Reading an antibody interface, one step at a time

A phenylalanine sits in a loop of an archaeal UPF0033 domain-containing protein, just ahead of a cysteine and a proline. That loop and the neighboring helices, which mix greasy side chains with acidic ones, form the site for an antibody Fv.

Target: MTPRADKQLNCVRMFCPMPVIKTKVELEKLQVGQILEIIADDPAAELDLPSLAKSTGHEVVAVEKTDKDIHVFIKKIK

Starting design: VH: QVQLQESGPGLVKPSETLSLTCTVSGFSVSNANLHWVRQAPGKGLEWLGVIYHNRTPRYNTPFTSRLTISVDTSKNQFSLKLSSVTAADTAVYYCARIIWGTFDHWGQGTLVTVSS VL: EIVLTQSPDFQSVTPKEKVTITCRASQSVDNALHWYQQKPDQSPKLLIKHATTLESGIPSRFSGSGSGTDFTLTINSLEAEDAATYYCQQAYDENLTFGQGTKLEIK

Predicted starting complex, target first:
């Protein structure tokens, strides 16, 4: 079950830490309750993006993996 | 507490394989991206490679033919093998964890000397 | 490969002075530039992450600035314990690289 995202951030072909850096910027632009979908293909992002959400007080609502990339859905909490 | 500790022989003969193990505590090797970095005596730091949480390795370009990084989840360890060593491979070898592109925890390092 | 060039290679410094170390990248690394301190016979210690963010537990006299290709580590009031070698590191492309290091010694 894939949540609907209010905004999508494409981080394909970016390496750690660039998906984290870009995600922080995009989350600051969202309103509380909105969901950001991040698409990445760096294996490090699978750990880094949930870690970012936890450390900044946001919520990972889903992680979807394909054979090529991962989609992380983060809900802005505050 | 997060800790990493290198172990292995301190002396390796030329042309042989350098083999090191990093024992990890405070987190699981399957939940981290784990790196090897070395430092030749009196020289700077050189990144060797990573093994990602999904067991995919990535090696620094000069080492792609000689370097193997692997994980043993049952012992919470990861290891380095560097084949066909020469005196140029003499260095202090560090294992380290990376978080968001930065090395936040390092082992204390182990000196490996390549000598006849 | 992204080459990081630090300046100076070596500096003899007096306590309480302001010290500035630079790192120049051969191509843009955005904010993916980090600073480490290494004392003799010790492993490196993270000081600054993502160009400007001070690592938890690091004294506030350390600061980082810059983006893209030109970065600076500043020690605002040098302490004797800050004598060490300092490295910048990038994690922008698929190969991580370090600068050659800057050694600080106390006069």

Every complex here is a computed model, and every outcome is a prediction rather than a measurement. Binder residues carry H: or L: for the heavy or light chain, while target residues have no prefix. Numbering runs sequentially along each chain. Each step modifies the best design so far, the incumbent, and its replacements carry forward only if they improve on it.

Problem: Is H:N33I expected to increase affinity for the target?

Solution: No, a large decrease is expected. In CDR-H1, H:N33 rests against A44, but with isoleucine the model finds no reliable pose. A branched, nonpolar side chain may fit this spot poorly.

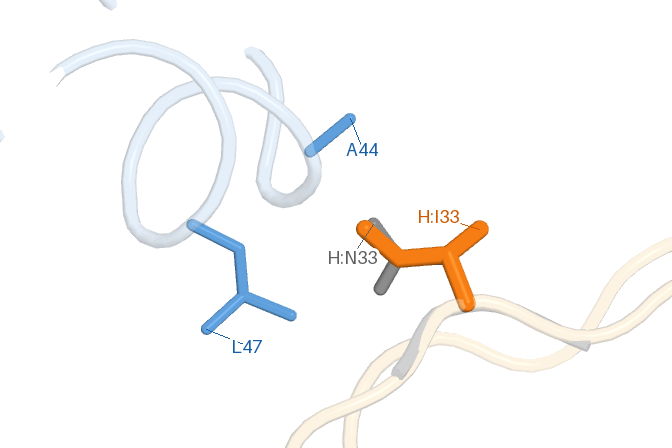
H:N33I overlaid on the incumbent's pose near A44 and L47, with the old side chain gray, the new one orange and target residues blue. Dashes in these pictures mark polar contacts in a single prediction; some don't hold up in repeat predictions, and the text doesn't count them.

Problem: Would H:N54Y hurt how the binder sticks?

Solution: Yes, it's predicted to hurt badly. H:N54 in CDR-H2 only grazes P43. The variant cannot be placed with confidence, perhaps because this edge lacks room for a ring.

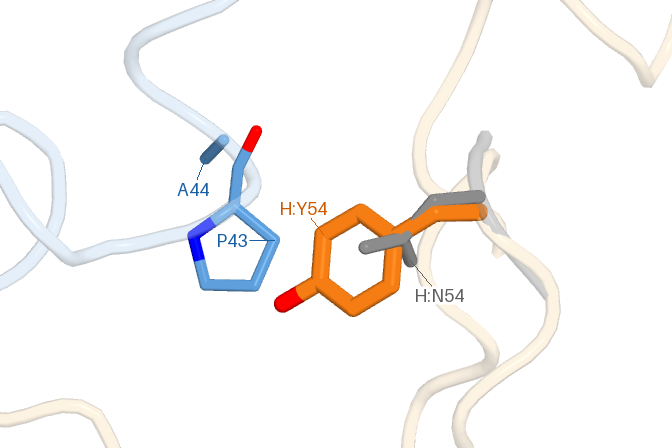
H:N54Y overlaid near P43 and A44.

Problem: Is predicted binding lower or higher after H:Y52E?

Solution: Much lower. H:Y52 in CDR-H2 lies against P43 and A44, and glutamate leaves no convincing pose. It trades a broad aromatic surface for a negative charge, probably unwelcome near D42.

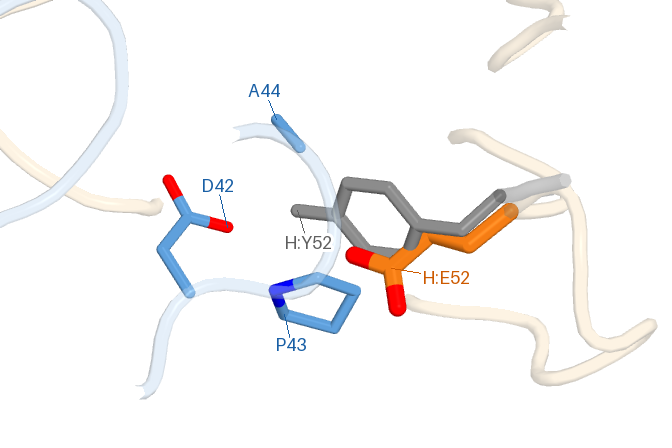
H:Y52E overlaid near D42, P43 and A44.

Problem: Is H:N31W + H:N33I + H:Y52I + L:E94V harmful or helpful to the modeled complex?

Solution: Very harmful. In the incumbent, H:N31 brushes L47, H:N33 meets A44, H:Y52 covers P43 and A44, and L:E94 leans on F15. No dependable pose survives the switch to hydrophobic residues. H:N33I is already damaging alone, so the others cannot be judged.

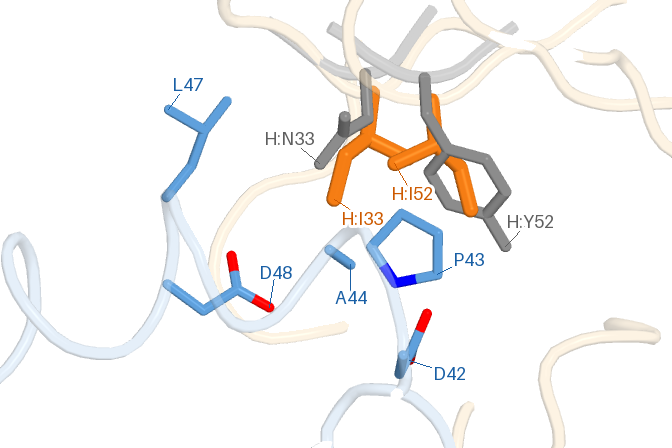
H:Y52I + H:N33I overlaid near D42, P43, A44, L47 and D48.

Problem: Is L:A91V expected to increase affinity?

Solution: No, a steep drop is expected. L:A91 in CDR-L3 lightly touches F15, C16 and P17, and valine leaves the binder's placement uncertain. Two extra methyl groups may crowd the target's loop.

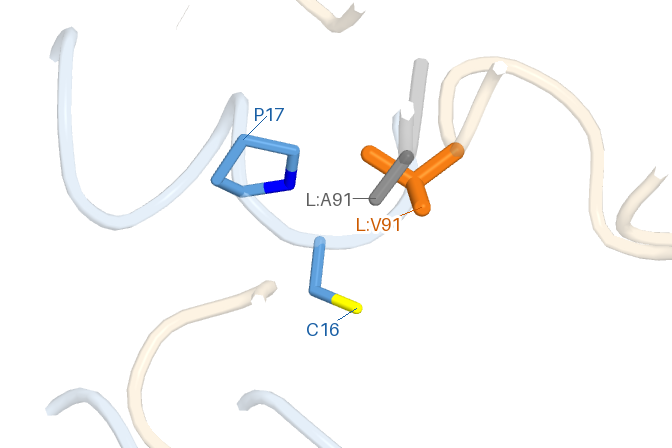
L:A91V beside C16 and P17.

Problem: Would L:N31I hurt the binder's grip?

Solution: No, it's predicted to help a great deal. L:N31 in CDR-L1 hardly reaches I21, whereas isoleucine packs against it. Matching one hydrophobic side chain with another likely explains the gain. This variant becomes the incumbent.

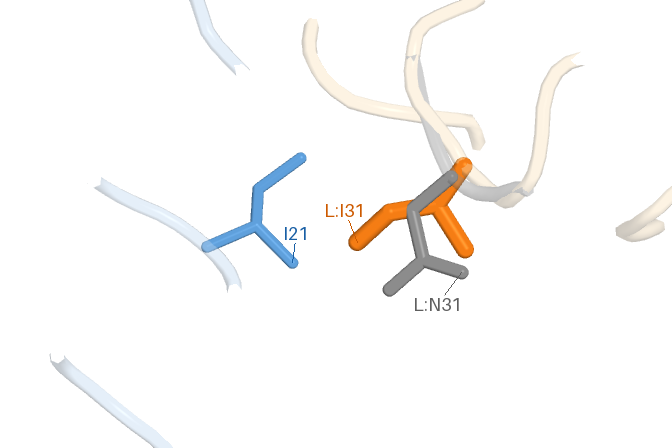
L:N31I beside I21.

Problem: Is predicted binding lower or higher after L:Y92D?

Solution: Lower. L:Y92 in CDR-L3 presses on M18, while aspartate loses that contact and only skims F15. A short, charged group seems a poor substitute for a ring against methionine.

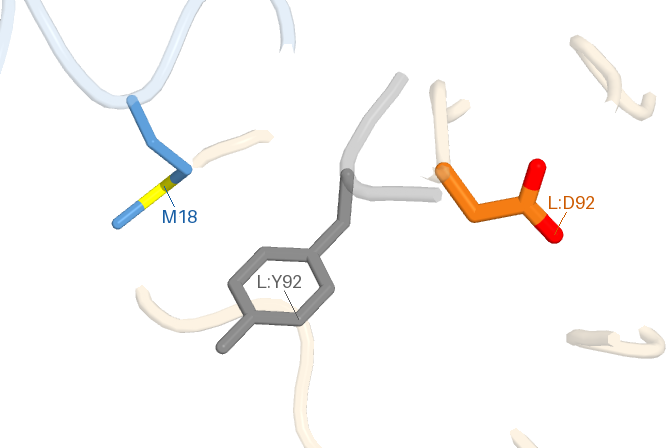
L:Y92D beside M18.

Problem: Is H:W100L + L:I31M + L:A32F + L:D93Y harmful or helpful?

Solution: Very harmful in the model, which adopts a different pose. Leucine in CDR-H3 keeps tryptophan's partners, V20, D48, S51 and L52, and its backbone hydrogen bonds to D48. The light chain changes partners: L:M31 leaves I21 for K24 and T56, L:F32 leaves P17 for V20 and K24, and L:Y93 grazes P17 instead of F15. The bulky phenylalanine may drive this rearrangement, but the step does not isolate it.

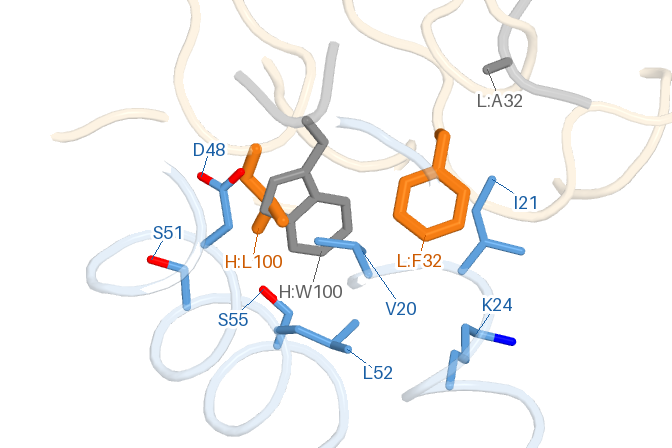
H:W100L + L:A32F among V20, I21, K24, D48, S51, L52 and S55.

Problem: Is H:N33Y expected to increase affinity?

Solution: No, a large decrease is expected. Asparagine sits against A44, and tyrosine, like isoleucine, yields no trustworthy pose. Both results suggest little tolerance for a bulkier, greasier residue here.

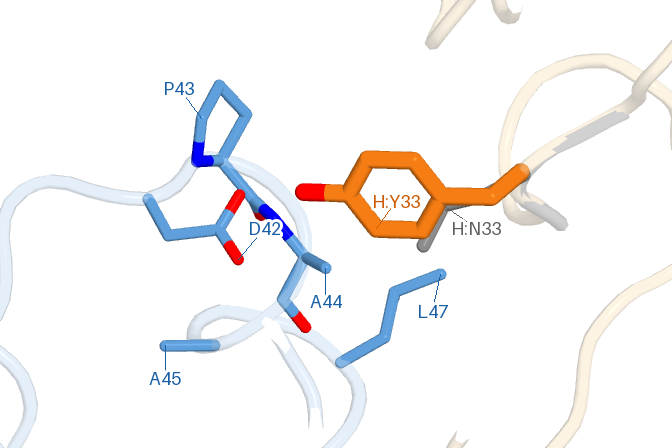
H:N33Y overlaid near D42, P43, A44, A45 and L47.

Problem: Would H:N31F + L:I31M + L:D93Y + L:E94Y hurt how the binder sticks?

Solution: Yes, it's predicted to hurt. The pose shifts and some contacts appear. L:Y93 packs against R13 and M14, where aspartate only brushed F15, and L:Y94 keeps F15 while forming a hydrogen bond between its backbone and that of R13. Elsewhere, H:Y52 gains D42, H:W100 gains P17, and L:D30 forms a salt bridge with K22.

The losses apparently matter more. H:F31 and L:M31 hold no steady contact, giving up the light touch on L47 and the packing on I21. H:H53 loses both its hydrogen bond and its packing with E46, and H:W100 stops packing against D48.

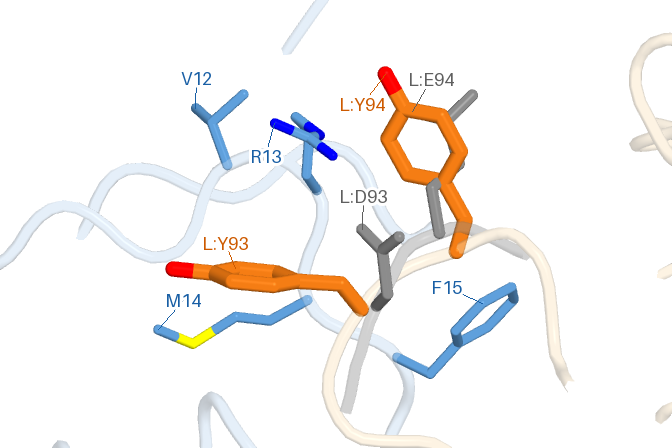
L:E94Y + L:D93Y near V12, R13, M14 and F15, with the old binder overlaid on the new pose.

Problem: Is predicted binding lower or higher after H:N31T?

Solution: Lower. Both side chains just reach L47 from CDR-H1, yet L:H50 in CDR-L2 loses its packing against P17. The effect may be indirect, since the local contacts do not explain it.

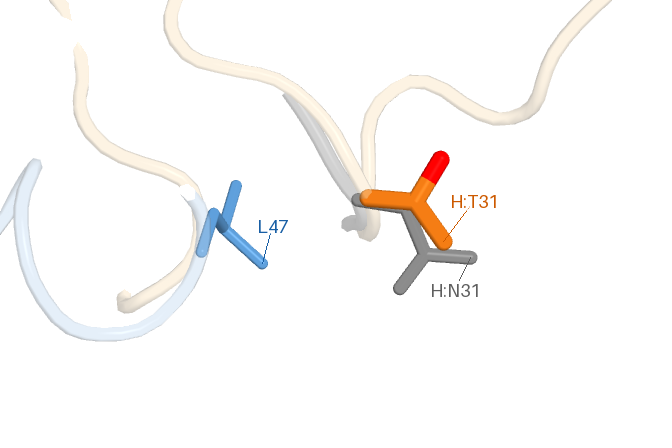
H:N31T beside L47.

Problem: Is H:W100S harmful or helpful to the modeled complex?

Solution: Helpful. Tryptophan's packing against V20, D48, S51 and L52 gives way to a hydrogen bond from the serine's backbone to D48. A small residue may let CDR-H3 settle more comfortably, though the contacts do not show why that outweighs the lost packing. The incumbent now carries L:N31I + H:W100S.

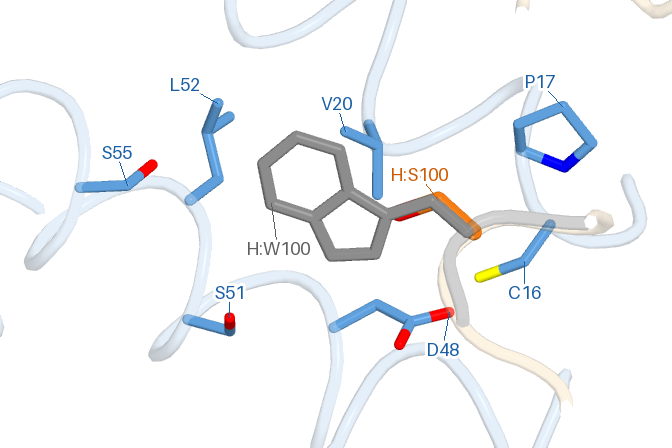
H:W100S among C16, P17, V20, D48, S51, L52 and S55.

Problem: Is H:I99R expected to increase affinity?

Solution: No, a sharp decrease is expected. H:I99 in CDR-H3 makes glancing contact with D48. Arginine could in principle pair with that acid, but no reliable pose emerges. The isoleucine may help hold the loop in shape.

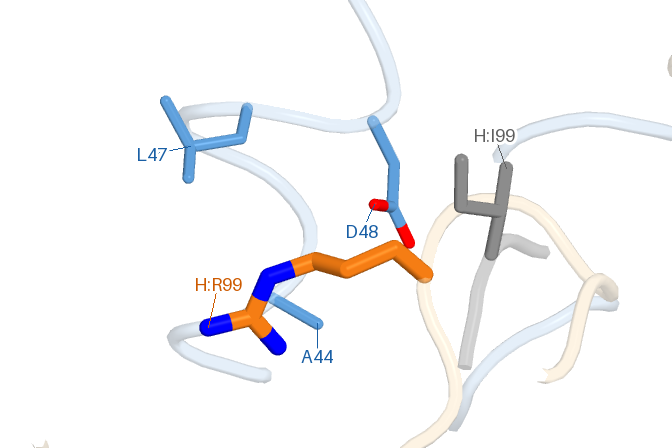
H:I99R near A44, L47 and D48.

Problem: Would L:A32L hurt the binder's grip?

Solution: Yes, it's predicted to hurt severely. L:A32 in CDR-L1 sits against P17, while leucine meets V20 and I21 in a different pose. This echoes the variant containing L:A32F and suggests that only a small side chain fits opposite the proline.

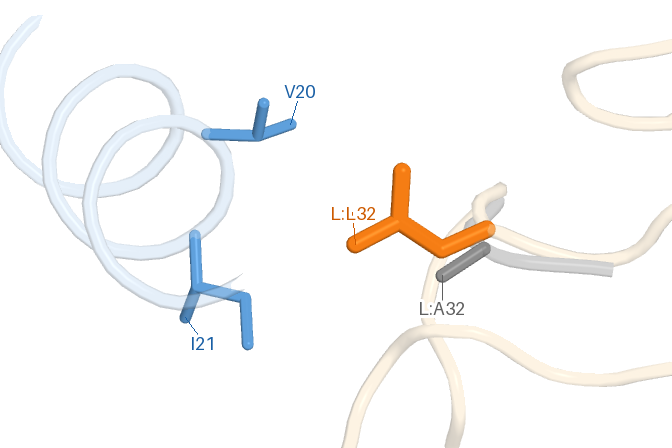
L:A32L near V20 and I21, with the old binder overlaid on the new pose.

Problem: Is predicted binding lower or higher after H:N31L?

Solution: Much lower. Leucine touches L47 as faintly as asparagine does, the pose shifts, and L:H50 again loses P17. Asparagine may support the shape of CDR-H1 in a way that target contacts do not reveal.

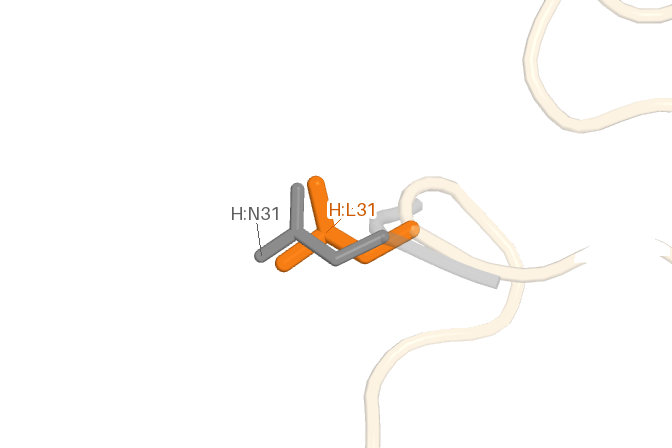
H:N31L, with no target residue close enough to draw.

Problem: Is H:N33S + H:R58K + L:D30K + L:A91N harmful or helpful?

Solution: Very harmful, by prediction. In the incumbent, H:N33 meets A44, H:R58 rests on F15, L:D30 lies against M18, and L:A91 skims F15, C16 and P17. The variant has no convincing pose. Crowding from L:A91N or the charge reversal of L:D30K could contribute, but no single replacement can be blamed.

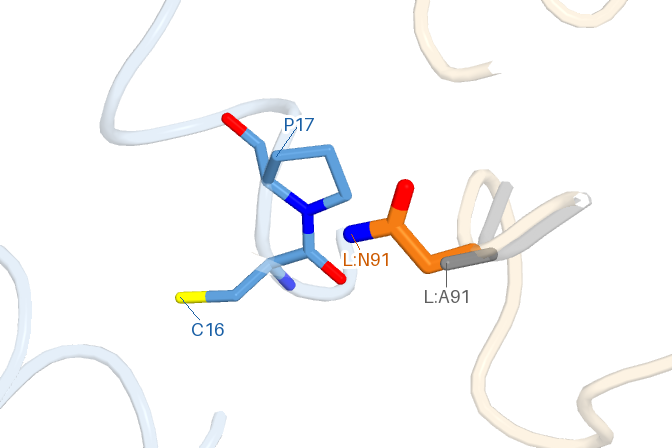
L:A91N overlaid near C16 and P17.

Problem: Is H:P57T + H:S100W + L:A91S + L:E94R expected to increase affinity?

Solution: Yes, an increase is expected. The returning tryptophan exchanges serine's backbone hydrogen bond for packing against V20, D48, S51 and L52. L:S91 stays small and keeps alanine's light contacts with F15, C16 and P17. L:R94 lies against F15 as glutamate did, despite the opposite charge, and neither H:P57 nor H:T57 in CDR-H2 steadily touches the target. Serine beat tryptophan when compared alone, so the gain belongs to the combination, which becomes the incumbent.

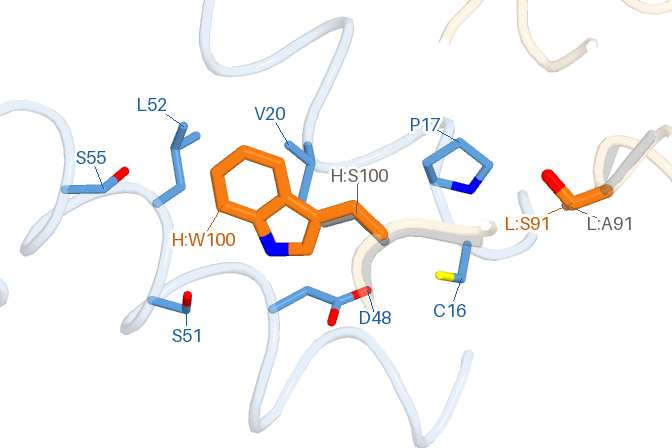
H:S100W + L:A91S among C16, P17, V20, D48, S51, L52 and S55.

The best design in the series differs from the start by H:P57T + L:N31I + L:A91S + L:E94R. It is predicted to bind far better, and its interface is modeled with moderate confidence.

Final design: VH: QVQLQESGPGLVKPSETLSLTCTVSGFSVSNANLHWVRQAPGKGLEWLGVIYHNRTTRYNTPFTSRLTISVDTSKNQFSLKLSSVTAADTAVYYCARIIWGTFDHWGQGTLVTVSS VL: EIVLTQSPDFQSVTPKEKVTITCRASQSVDIALHWYQQKPDQSPKLLIKHATTLESGIPSRFSGSGSGTDFTLTINSLEAEDAATYYCQQSYDRNLTFGQGTKLEIK

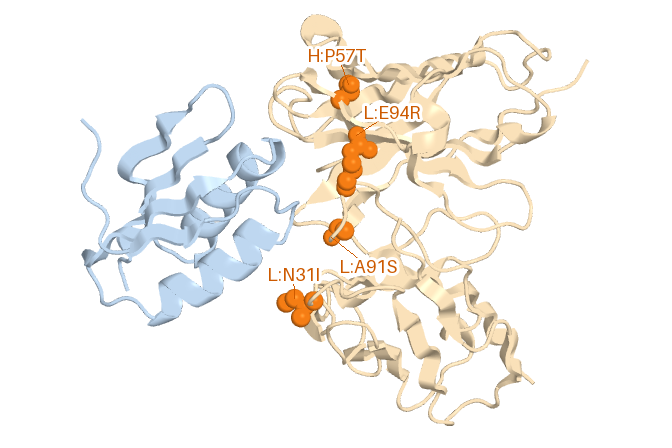
The whole final complex, with the target pale blue, the binder pale orange and side chains that differ from the start as orange spheres.

On the light chain, the predictions favor isoleucine at L:31 against I21, an aromatic ring at L:92 against M18, and small residues at L:32 and L:91 beside P17, which L:H50 also contacts. The long side chains of H:R58 and L:R94 cover F15.

On the heavy chain, they favor aromatic H:Y52 over P43 and A44, in a pose that keeps H:H53 hydrogen bonded to E46. H:100 allows a choice: serine does better as a lone replacement, while tryptophan supplies broad packing in the best combination. The predictions also favor keeping the asparagines at H:31, H:33 and H:54, and avoiding acids in place of the contacting tyrosines, arginine at H:99, and extra bulk opposite P17.